The target is a DUF1292 domain-containing protein from Bacteroidota, possibly a single domain of it. The site spans strand residues, neighboring loops and an acidic helical patch, and the binder is a nanobody.

Target sequence: MNEVFVKKYWEEEEVLFYIHFQNGTAVAQIEISAEGKLFLSVDGPGDENAMLYDQPLSDLDLEEEDFISKEEFEEVWSEKG

Starting nanobody: EVQLVESGGGLVQAGGSLRLSCVASGITIDGNVLAWYRQPPGNERDWVATIYDEKIKYADSVKGRFTVSRDNAKNTLYLQMNSLEPEDTATYYCWDYNNYIWGQGTLVTVSS

Here is the predicted structure of the unmutated complex.
């Protein structure tokens, strides 16, 4: 219903995150680092090394630049092989 | 073809300066999360600095000596290195998080 897409660089992790929120809850996530890419979703298989962001959208310290379009998210998501 | 190409490396005396360039082709770097990494001889690749939006974060070992900038019109990322030390000897790579691509590297050798 309410869809929000964000792109945010996590400095301490050295990871670029793309997160899709539905009604404030993460349902899909992309993690990009120098070591690899991870694609996560609520419907995907579990992964011992990575988890969807587990806090509400409102807990993120976001700036206007961090919000992206659905189209931008899906373009990156389509790289999921 | 999508490429990042580093240049500007060379031999320099301790205390000297170099400016590295990373030119992108086939993609635009405007708005991207870009980084410099370096690989000292015989060691793992180490993070140097990242530029994202109007923010830049540096590794502690280079703060105050290195400066990152980008020129979107030239599609180029820069690394200005001042007060170079022998420990800065490495192959320097640029990295684009958004396009998941590395450059081929440029060698910097700092002699004592």
């Amino acid at each position: 219903m309410n869809e929000v897409f964000v792109k945010k660089y996590w400095e301490e992790e050295e990871v670029l995150f793309y997160i899709h929120f539905q009604n404030g809850t993460a349902v899909a996530q992309i993690e990009i680092s120098a070591e690899g890419k991870l694609f996560l979703s609520v419907d995907g298989p579990g992964d011992e090394n990575a988890m969807l962001y587990d806090q509400p959208l409102s807990d993120l310290d976001l700036e206007e630049e961090d919000f992206i379009s659905k189209e931008e998210f899906e373009e990156v998501w389509s790289e999921k092989g | 073809e999508v490429q990042l190409v580093e240049s500007g490396g060379g031999l320099v005396q301790a205390g000297g300066s170099l400016r590295l360039s990373c030119v992108a082709s086939g993609i635009t770097i405007d708005g991207n999360v870009l980084a410099w990494y370096r690989q000292p001889p015989g060691n793992e690749r180490d993070w140097v600095a990242t530029i994202y939006d109007e923010k830049i974060k540096y590794a502690d070992s280079v703060k105050g000596r290195f400066t990152v900038s980008r020129d979107n019109a030239k599609n180029t990322l820069y690394l200005q290195m001042n007060s170079l030390e022998p420990e800065d000897t490495a192959t320097y790579y640029c990295w684009d998080y958004n396009n998941y691509i590395w450059g081929q590297g440029t060698l910097v050798t700092v002699s004592s």

Numbering runs sequentially along each chain, without an antibody scheme. All structures and changes in binding described here are predictions, not measurements. Each trial mutates the running best, initially the starting nanobody, and is compared with it.

## Trial 1: position 57

Lys57Tyr, in CDR2, gives a predicted gain. The lysine rests against target Glu11, while the tyrosine reaches both Glu11 and Tyr9, so broader aromatic packing may be the benefit. Nearby contacts shift too: binder Tyr52 trades its hydrogen bond with target Glu11 for one with the backbone of target Lys7. Tyr57 is carried forward.

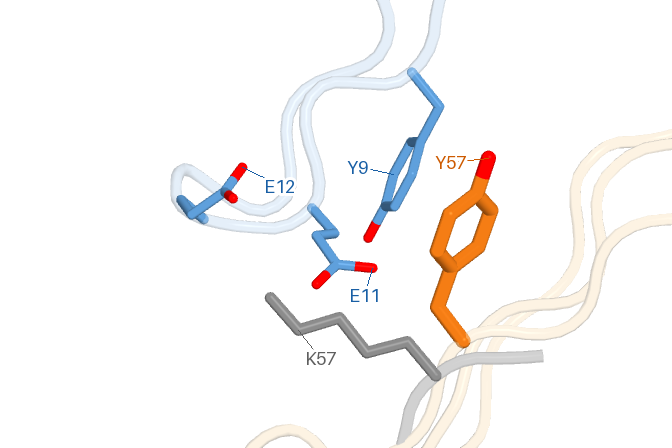
Lys57Tyr near target Tyr9, Glu11 and Glu12, with the old side chain gray, the new one orange and target residues blue. Here and below, any dashes link polar atoms that lie close in one sampled model; a bond that most other predictions lack is treated as absent in the text.

## Trial 2: positions 55 and 100

With Lys55Arg+Tyr100His, predicted binding is essentially unchanged. In CDR2, arginine keeps the lysine's salt bridge to target Asp66 but only packs against Glu63, formerly a salt-bridge partner too. In CDR3, histidine still touches target Gly36 and Lys37, but loses the tyrosine's packing on Ile32 and Ser33 and its hydrogen bonds to the Ser33 and Gly36 backbone. The separate effects are unknown, and neither mutation is kept.

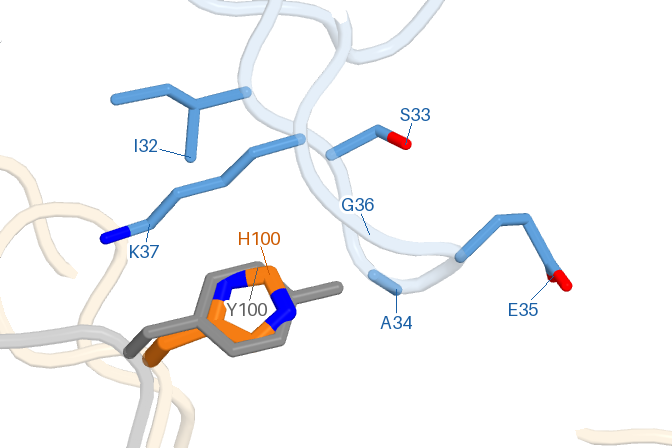
Tyr100His beside the target stretch from Ile32 to Lys37.

## Trial 3: position 57

Tyr57Ser weakens predicted binding. Serine forms a hydrogen bond with target Glu11 but no longer reaches Tyr9. The polar contact apparently cannot make up for the ring's packing, and Tyr57 stays.

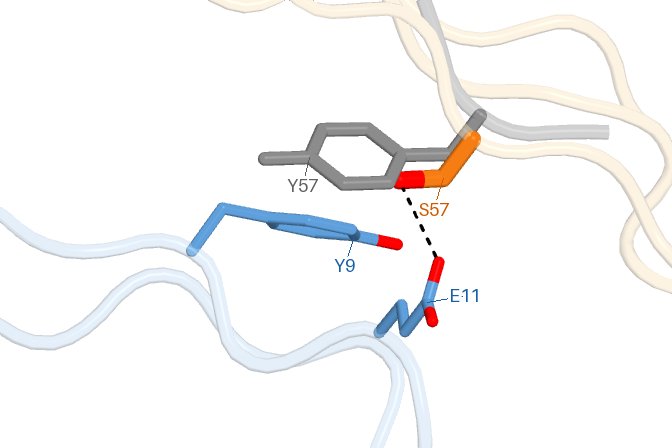
Tyr57Ser with target Tyr9 and Glu11.

## Trial 4: positions 50 and 100

Thr50Asn+Tyr100Phe brings a large predicted loss, with no reliable model of the complex. In the running best, CDR2 Thr50 packs against target Tyr9 and hydrogen bonds to it. Asparagine changes that geometry, while phenylalanine removes the hydroxyl at position 100. Either could be responsible.

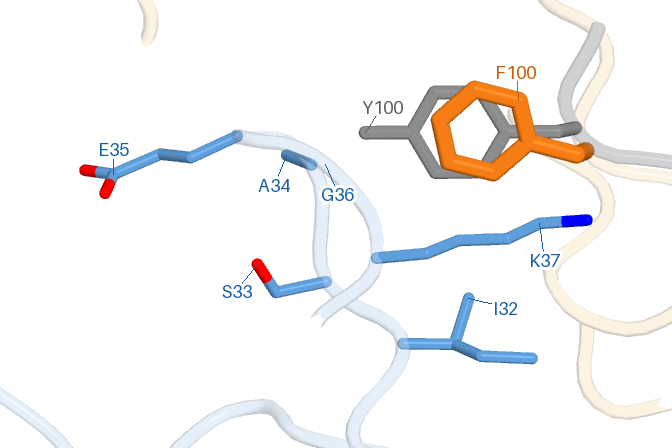
Tyr100Phe alongside target residues Ile32 through Lys37.

## Trial 5: position 52

Predicted binding is much stronger with Tyr52Lys, in CDR2. Like the tyrosine, lysine packs on target Lys7 and hydrogen bonds to its backbone. Its other packing moves from target Tyr9 to Leu16, and a hydrogen bond with target Asp66 becomes a salt bridge.

A flexible, positively charged side chain plausibly suits this spot, laying its hydrocarbon portion along the strands while its tip meets the acidic helix. The gain comes even though binder Asp53 now sits near the like-charged Asp66. Lys52 joins Tyr57 in the running best.

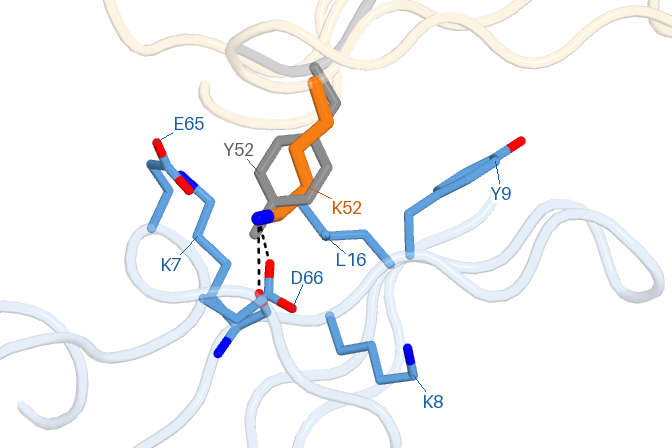
Tyr52Lys among target Lys7, Lys8, Tyr9, Leu16, Glu65 and Asp66.

## Trial 6: position 100

Tyr100Gln greatly reduces predicted binding, and the nanobody cannot be placed with confidence. Glutamine can form hydrogen bonds but lacks the ring that lies against target Ile32, Ser33, Gly36 and Lys37. This design seems to rely on that packing.

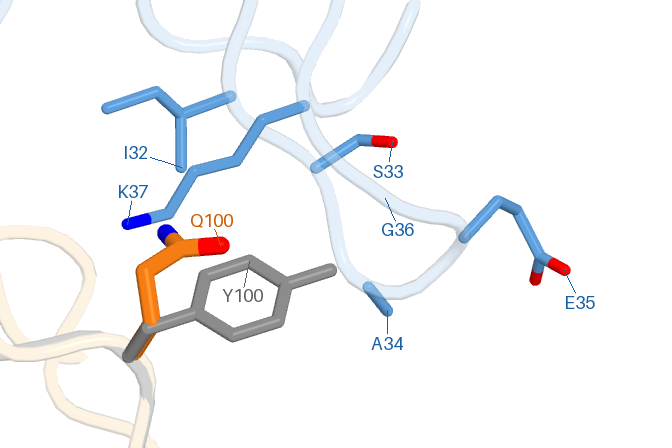
Tyr100Gln laid onto the earlier pose, beside target Ile32 through Lys37.

## Trial 7: position 97

Tyr97Leu, in CDR3, produces a large predicted loss and leaves the pose uncertain. The tyrosine packs against target Tyr9, Leu16 and Ile32, and hydrogen bonds to Tyr9 and the Glu14 backbone. Leucine is shorter and has no polar group, suggesting that hydrophobicity alone is insufficient here.

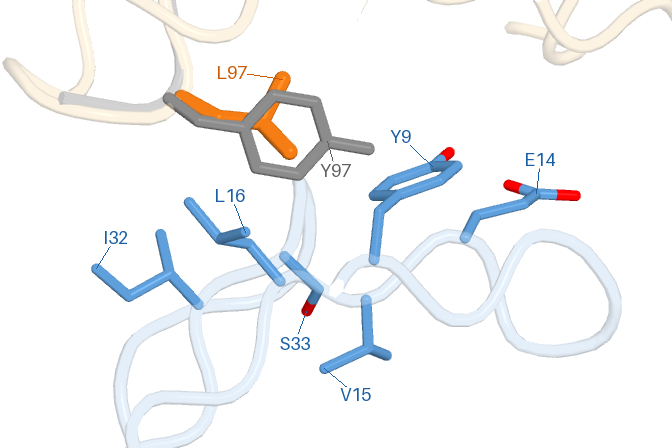
Tyr97Leu superimposed on the earlier pose, with target Tyr9, Glu14, Val15, Leu16, Ile32 and Ser33.

## Trial 8: position 100

Predicted binding is far weaker with Tyr100Trp, and no dependable pose emerges. Tryptophan is aromatic, but it is bulkier and holds its hydrogen-bond donor elsewhere. It may be unable to match the tyrosine's fit against the backbone of target Ser33 and Gly36.

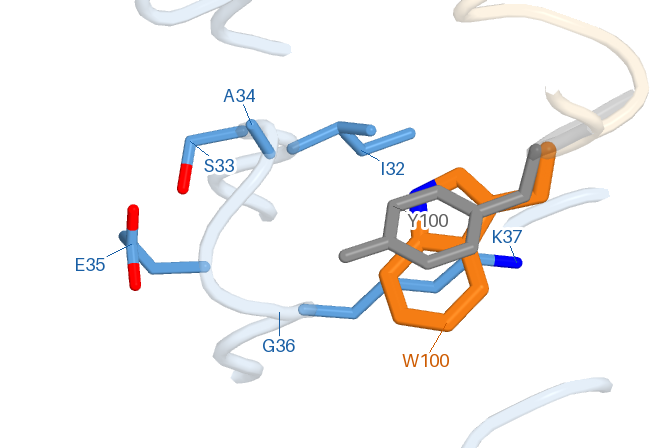
Tyr100Trp placed on the earlier pose, next to target Ile32 through Lys37.

## Trial 9: positions 50 and 57

Thr50Ile+Tyr57Arg sharply reduces predicted binding, leaving no trustworthy pose. Both original residues touch target Tyr9. Isoleucine removes the hydroxyl at position 50, and arginine removes the ring at 57, although its charge could in principle suit target Glu11. The loss cannot be assigned to either alone.

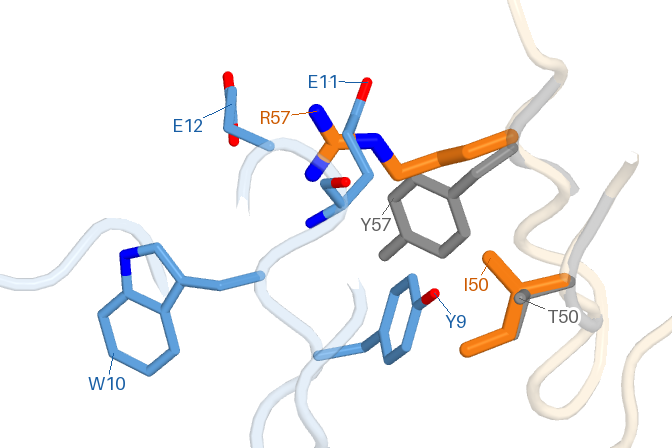
Thr50Ile+Tyr57Arg laid onto the earlier pose, with target Tyr9, Trp10, Glu11 and Glu12.

## Trial 10: position 97

Tyr97Arg results in a large predicted loss, without a settled pose. Arginine offers length and hydrogen-bond donors, but would bring a charge to the hydrophobic patch around target Leu16 and Ile32. Together with the leucine result, this suggests that the position needs tyrosine's combination of ring and hydroxyl.

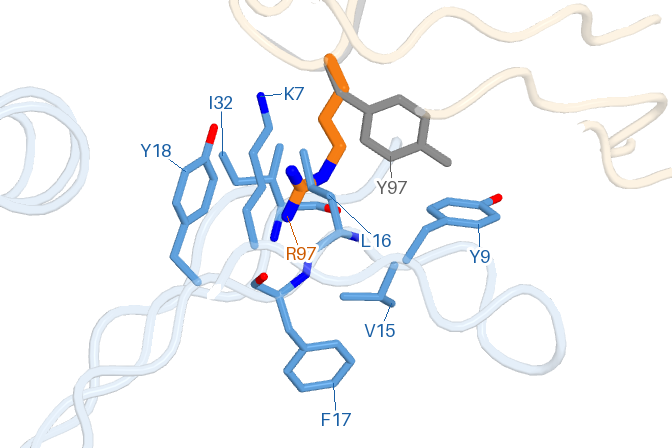
Tyr97Arg overlaid on the earlier pose, near target Lys7, Tyr9, Val15 through Tyr18, and Ile32.

## Trial 11: positions 50 and 100

With Thr50Gly+Tyr100Asp, predicted binding is much weaker and the complex cannot be modelled reliably. Glycine removes the side chain that meets target Tyr9, and aspartate offers little surface to lay against target Ile32 through Lys37. Separate parts of the interface change together, so their contributions remain unresolved.

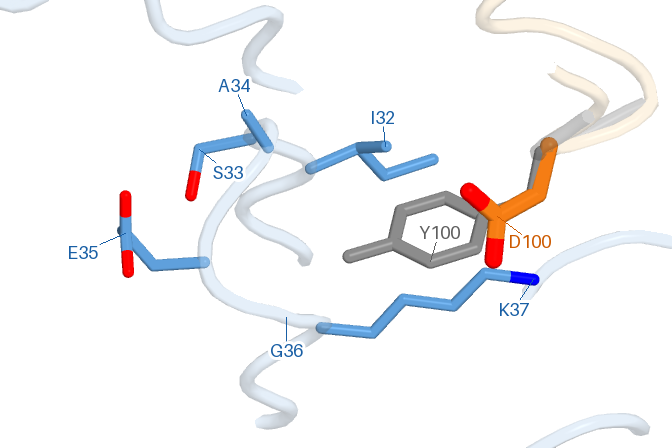
Tyr100Asp set onto the earlier pose, beside target Ile32 through Lys37.

## Trial 12: position 57

Tyr57Ser, now in the design carrying Lys52, gives a large predicted loss, with no convincing pose. The drop is steeper than in trial 3. One possible reason is that binder residue 52 no longer packs on target Tyr9, making the ring at 57 more important.

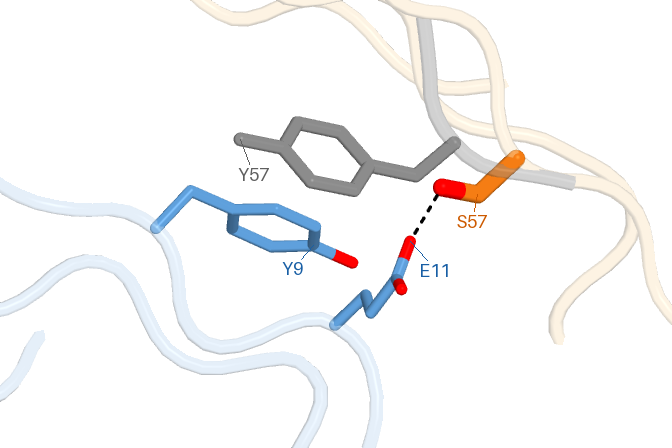
Tyr57Ser near target Tyr9 and Glu11.

## Trial 13: position 31

Gly31Ser, in CDR1, leaves predicted binding about the same. Both residues only graze target Lys7, so the added hydroxyl appears to have little to work with. Binder Tyr37 loses its contact with target Ala34 at no evident cost. Gly31 stays.

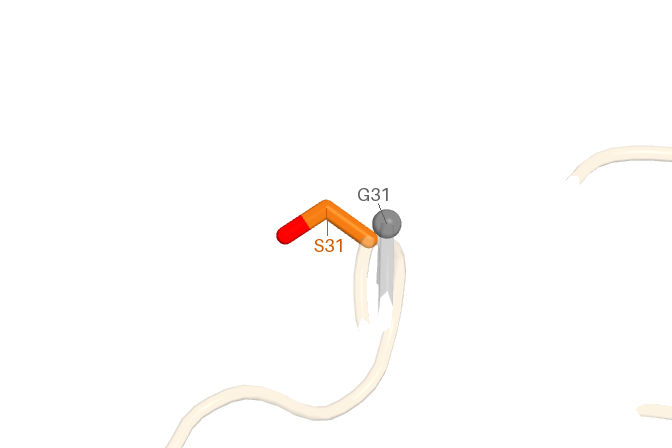
Gly31Ser, with no target residue close enough to be drawn.

## Trial 14: positions 33 and 100

Val33Ile+Tyr100Asp causes a large predicted loss. The nanobody adopts a different pose, in which CDR1 residue 33 touches target Ser58 instead of Leu16 and binder Asp100 has no consistent partner. Losing the tyrosine is a plausible cause, but the extra bulk at position 33 may also contribute.

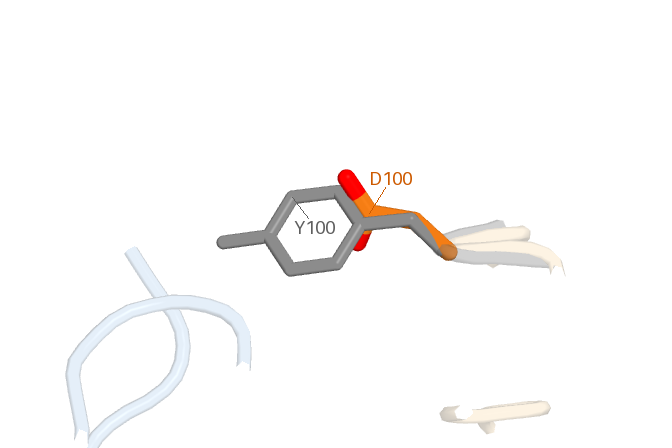
Tyr100Asp with the old binder laid onto the new pose, and no target residue near enough to be drawn.

## Trial 15: position 100

Tyr100His reduces predicted binding. Histidine retains contact only with target Lys37, giving up the packing on Ile32, Ser33 and Gly36 and the backbone hydrogen bonds. The smaller ring seems only a partial substitute. The neutral result in trial 2 came with Arg55 and Tyr52 in the binder, so context may matter.

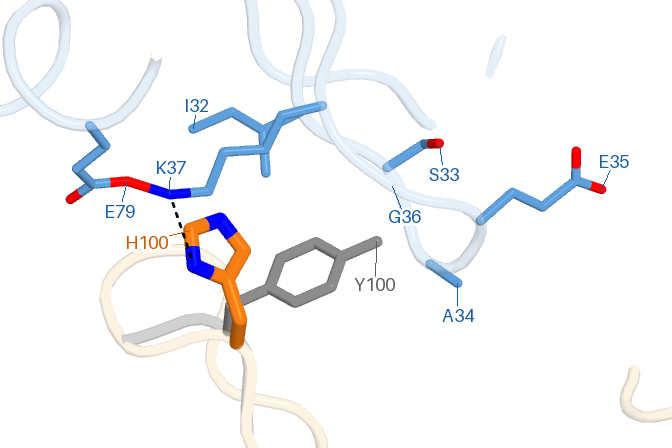
Tyr100His with target Ile32 through Lys37, and Glu79.

## Trial 16: position 52

Predicted binding is much weaker with Lys52His. Histidine merely brushes target Lys7 and Tyr9, losing the Asp66 salt bridge, the hydrogen bond to the Lys7 backbone and the packing on Leu16. Shorter than lysine or tyrosine and mostly uncharged, it probably cannot span the gap between strand and helix. Lys52 stays.

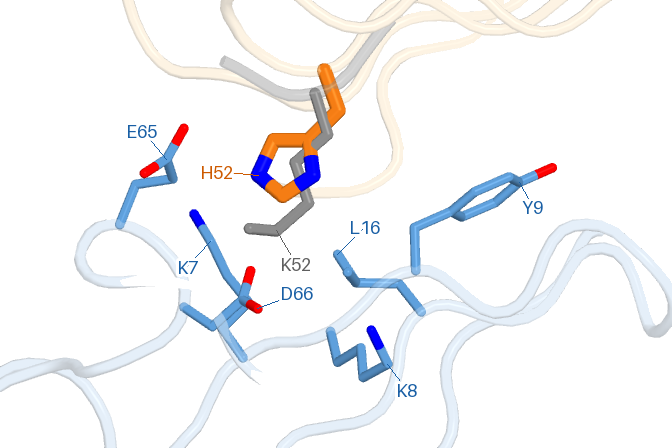
Lys52His amid target Lys7, Lys8, Tyr9, Leu16, Glu65 and Asp66.

## Trial 17: positions 98 and 100

Asn98Glu+Tyr100Gln improves predicted binding. In CDR3, Asn98 hardly reaches target Lys7 and Tyr18, whereas glutamate forms a salt bridge with Lys7, packs on Leu16 and hydrogen bonds through its own backbone to Lys37. Binder Gln100 keeps the hydrogen bond to the target Ser33 backbone and the packing on Gly36 and Lys37. Binder Tyr97 also gains contact with target Glu14 and Ser33.

Tyr100Gln alone gives a large predicted loss on this same background in trial 6, so Glu98 makes the difference, perhaps by anchoring the loop. Glu98 with Tyr100 is untested. Both mutations enter the running best.

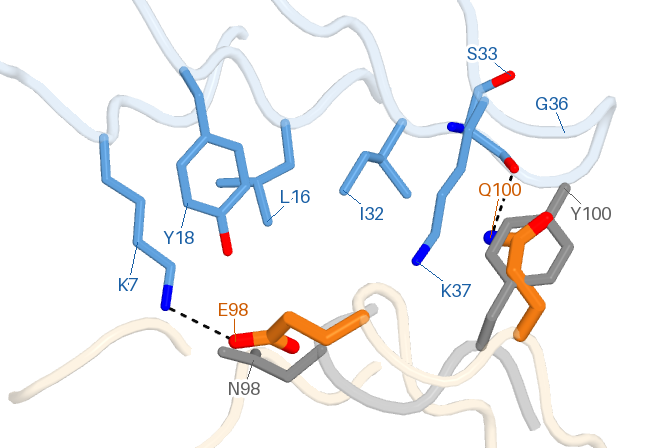
Asn98Glu+Tyr100Gln with target Lys7, Leu16, Tyr18, Ile32, Ser33, Gly36 and Lys37.

## Trial 18: position 55

Lys55Arg makes no appreciable difference to predicted binding. The lysine's salt bridge to target Glu63 gives way to packing there and salt bridges with Glu65 and Asp66. This acidic patch seems to accept either positive side chain, and Lys55 stays.

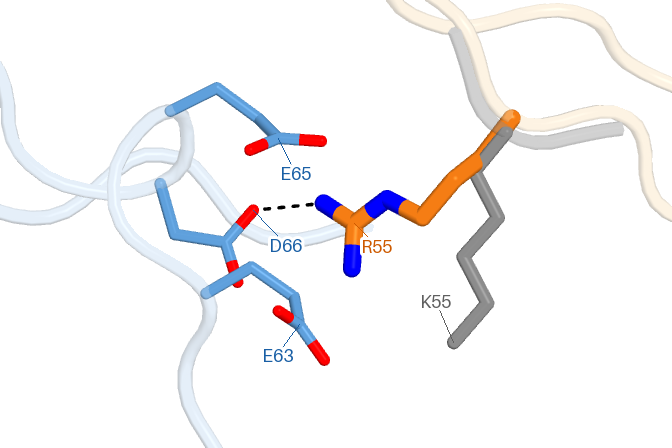
Lys55Arg facing target Glu63, Glu65 and Asp66.

## The resulting design

The best design comes from trial 17 and carries Tyr52Lys+Lys57Tyr+Asn98Glu+Tyr100Gln. Its predicted binding is much stronger than that of the starting nanobody, and its interface is modelled with confidence.

Final nanobody: EVQLVESGGGLVQAGGSLRLSCVASGITIDGNVLAWYRQPPGNERDWVATIKDEKIYYADSVKGRFTVSRDNAKNTLYLQMNSLEPEDTATYYCWDYENQIWGQGTLVTVSS

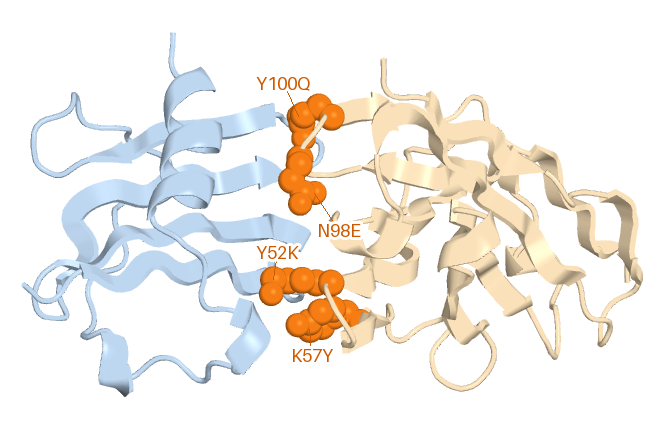
The final complex, with the target pale blue, the binder pale orange and side chains that differ from the start as orange spheres.

## What this target wants

The predictions favor aromatic packing around target Tyr9, supplied by binder Tyr57 and Tyr97, with Tyr97 also covering target Leu16 and Ile32 and making hydrogen bonds. They favor long, charged side chains beside opposite charges: binder Lys52 for target Asp66, and binder Glu98 for target Lys7. Position 55 accepts lysine or arginine.

At position 100, the predictions favor a side chain that lies along target Gly36 and Lys37 and hydrogen bonds to the Ser33 backbone: tyrosine, or glutamine when Glu98 accompanies it. Binder Thr50 and Val33 are reasonable to retain, though neither is mutated alone. The untested binder Trp47, Trp95 and Trp102 provide further packing, on target Glu14, Ser33 and Ala34.

The predictions disfavor serine at 57, histidine at 52, and leucine or arginine at 97. With Asn98 in place, they also disfavor glutamine, tryptophan or histidine as a lone replacement for Tyr100.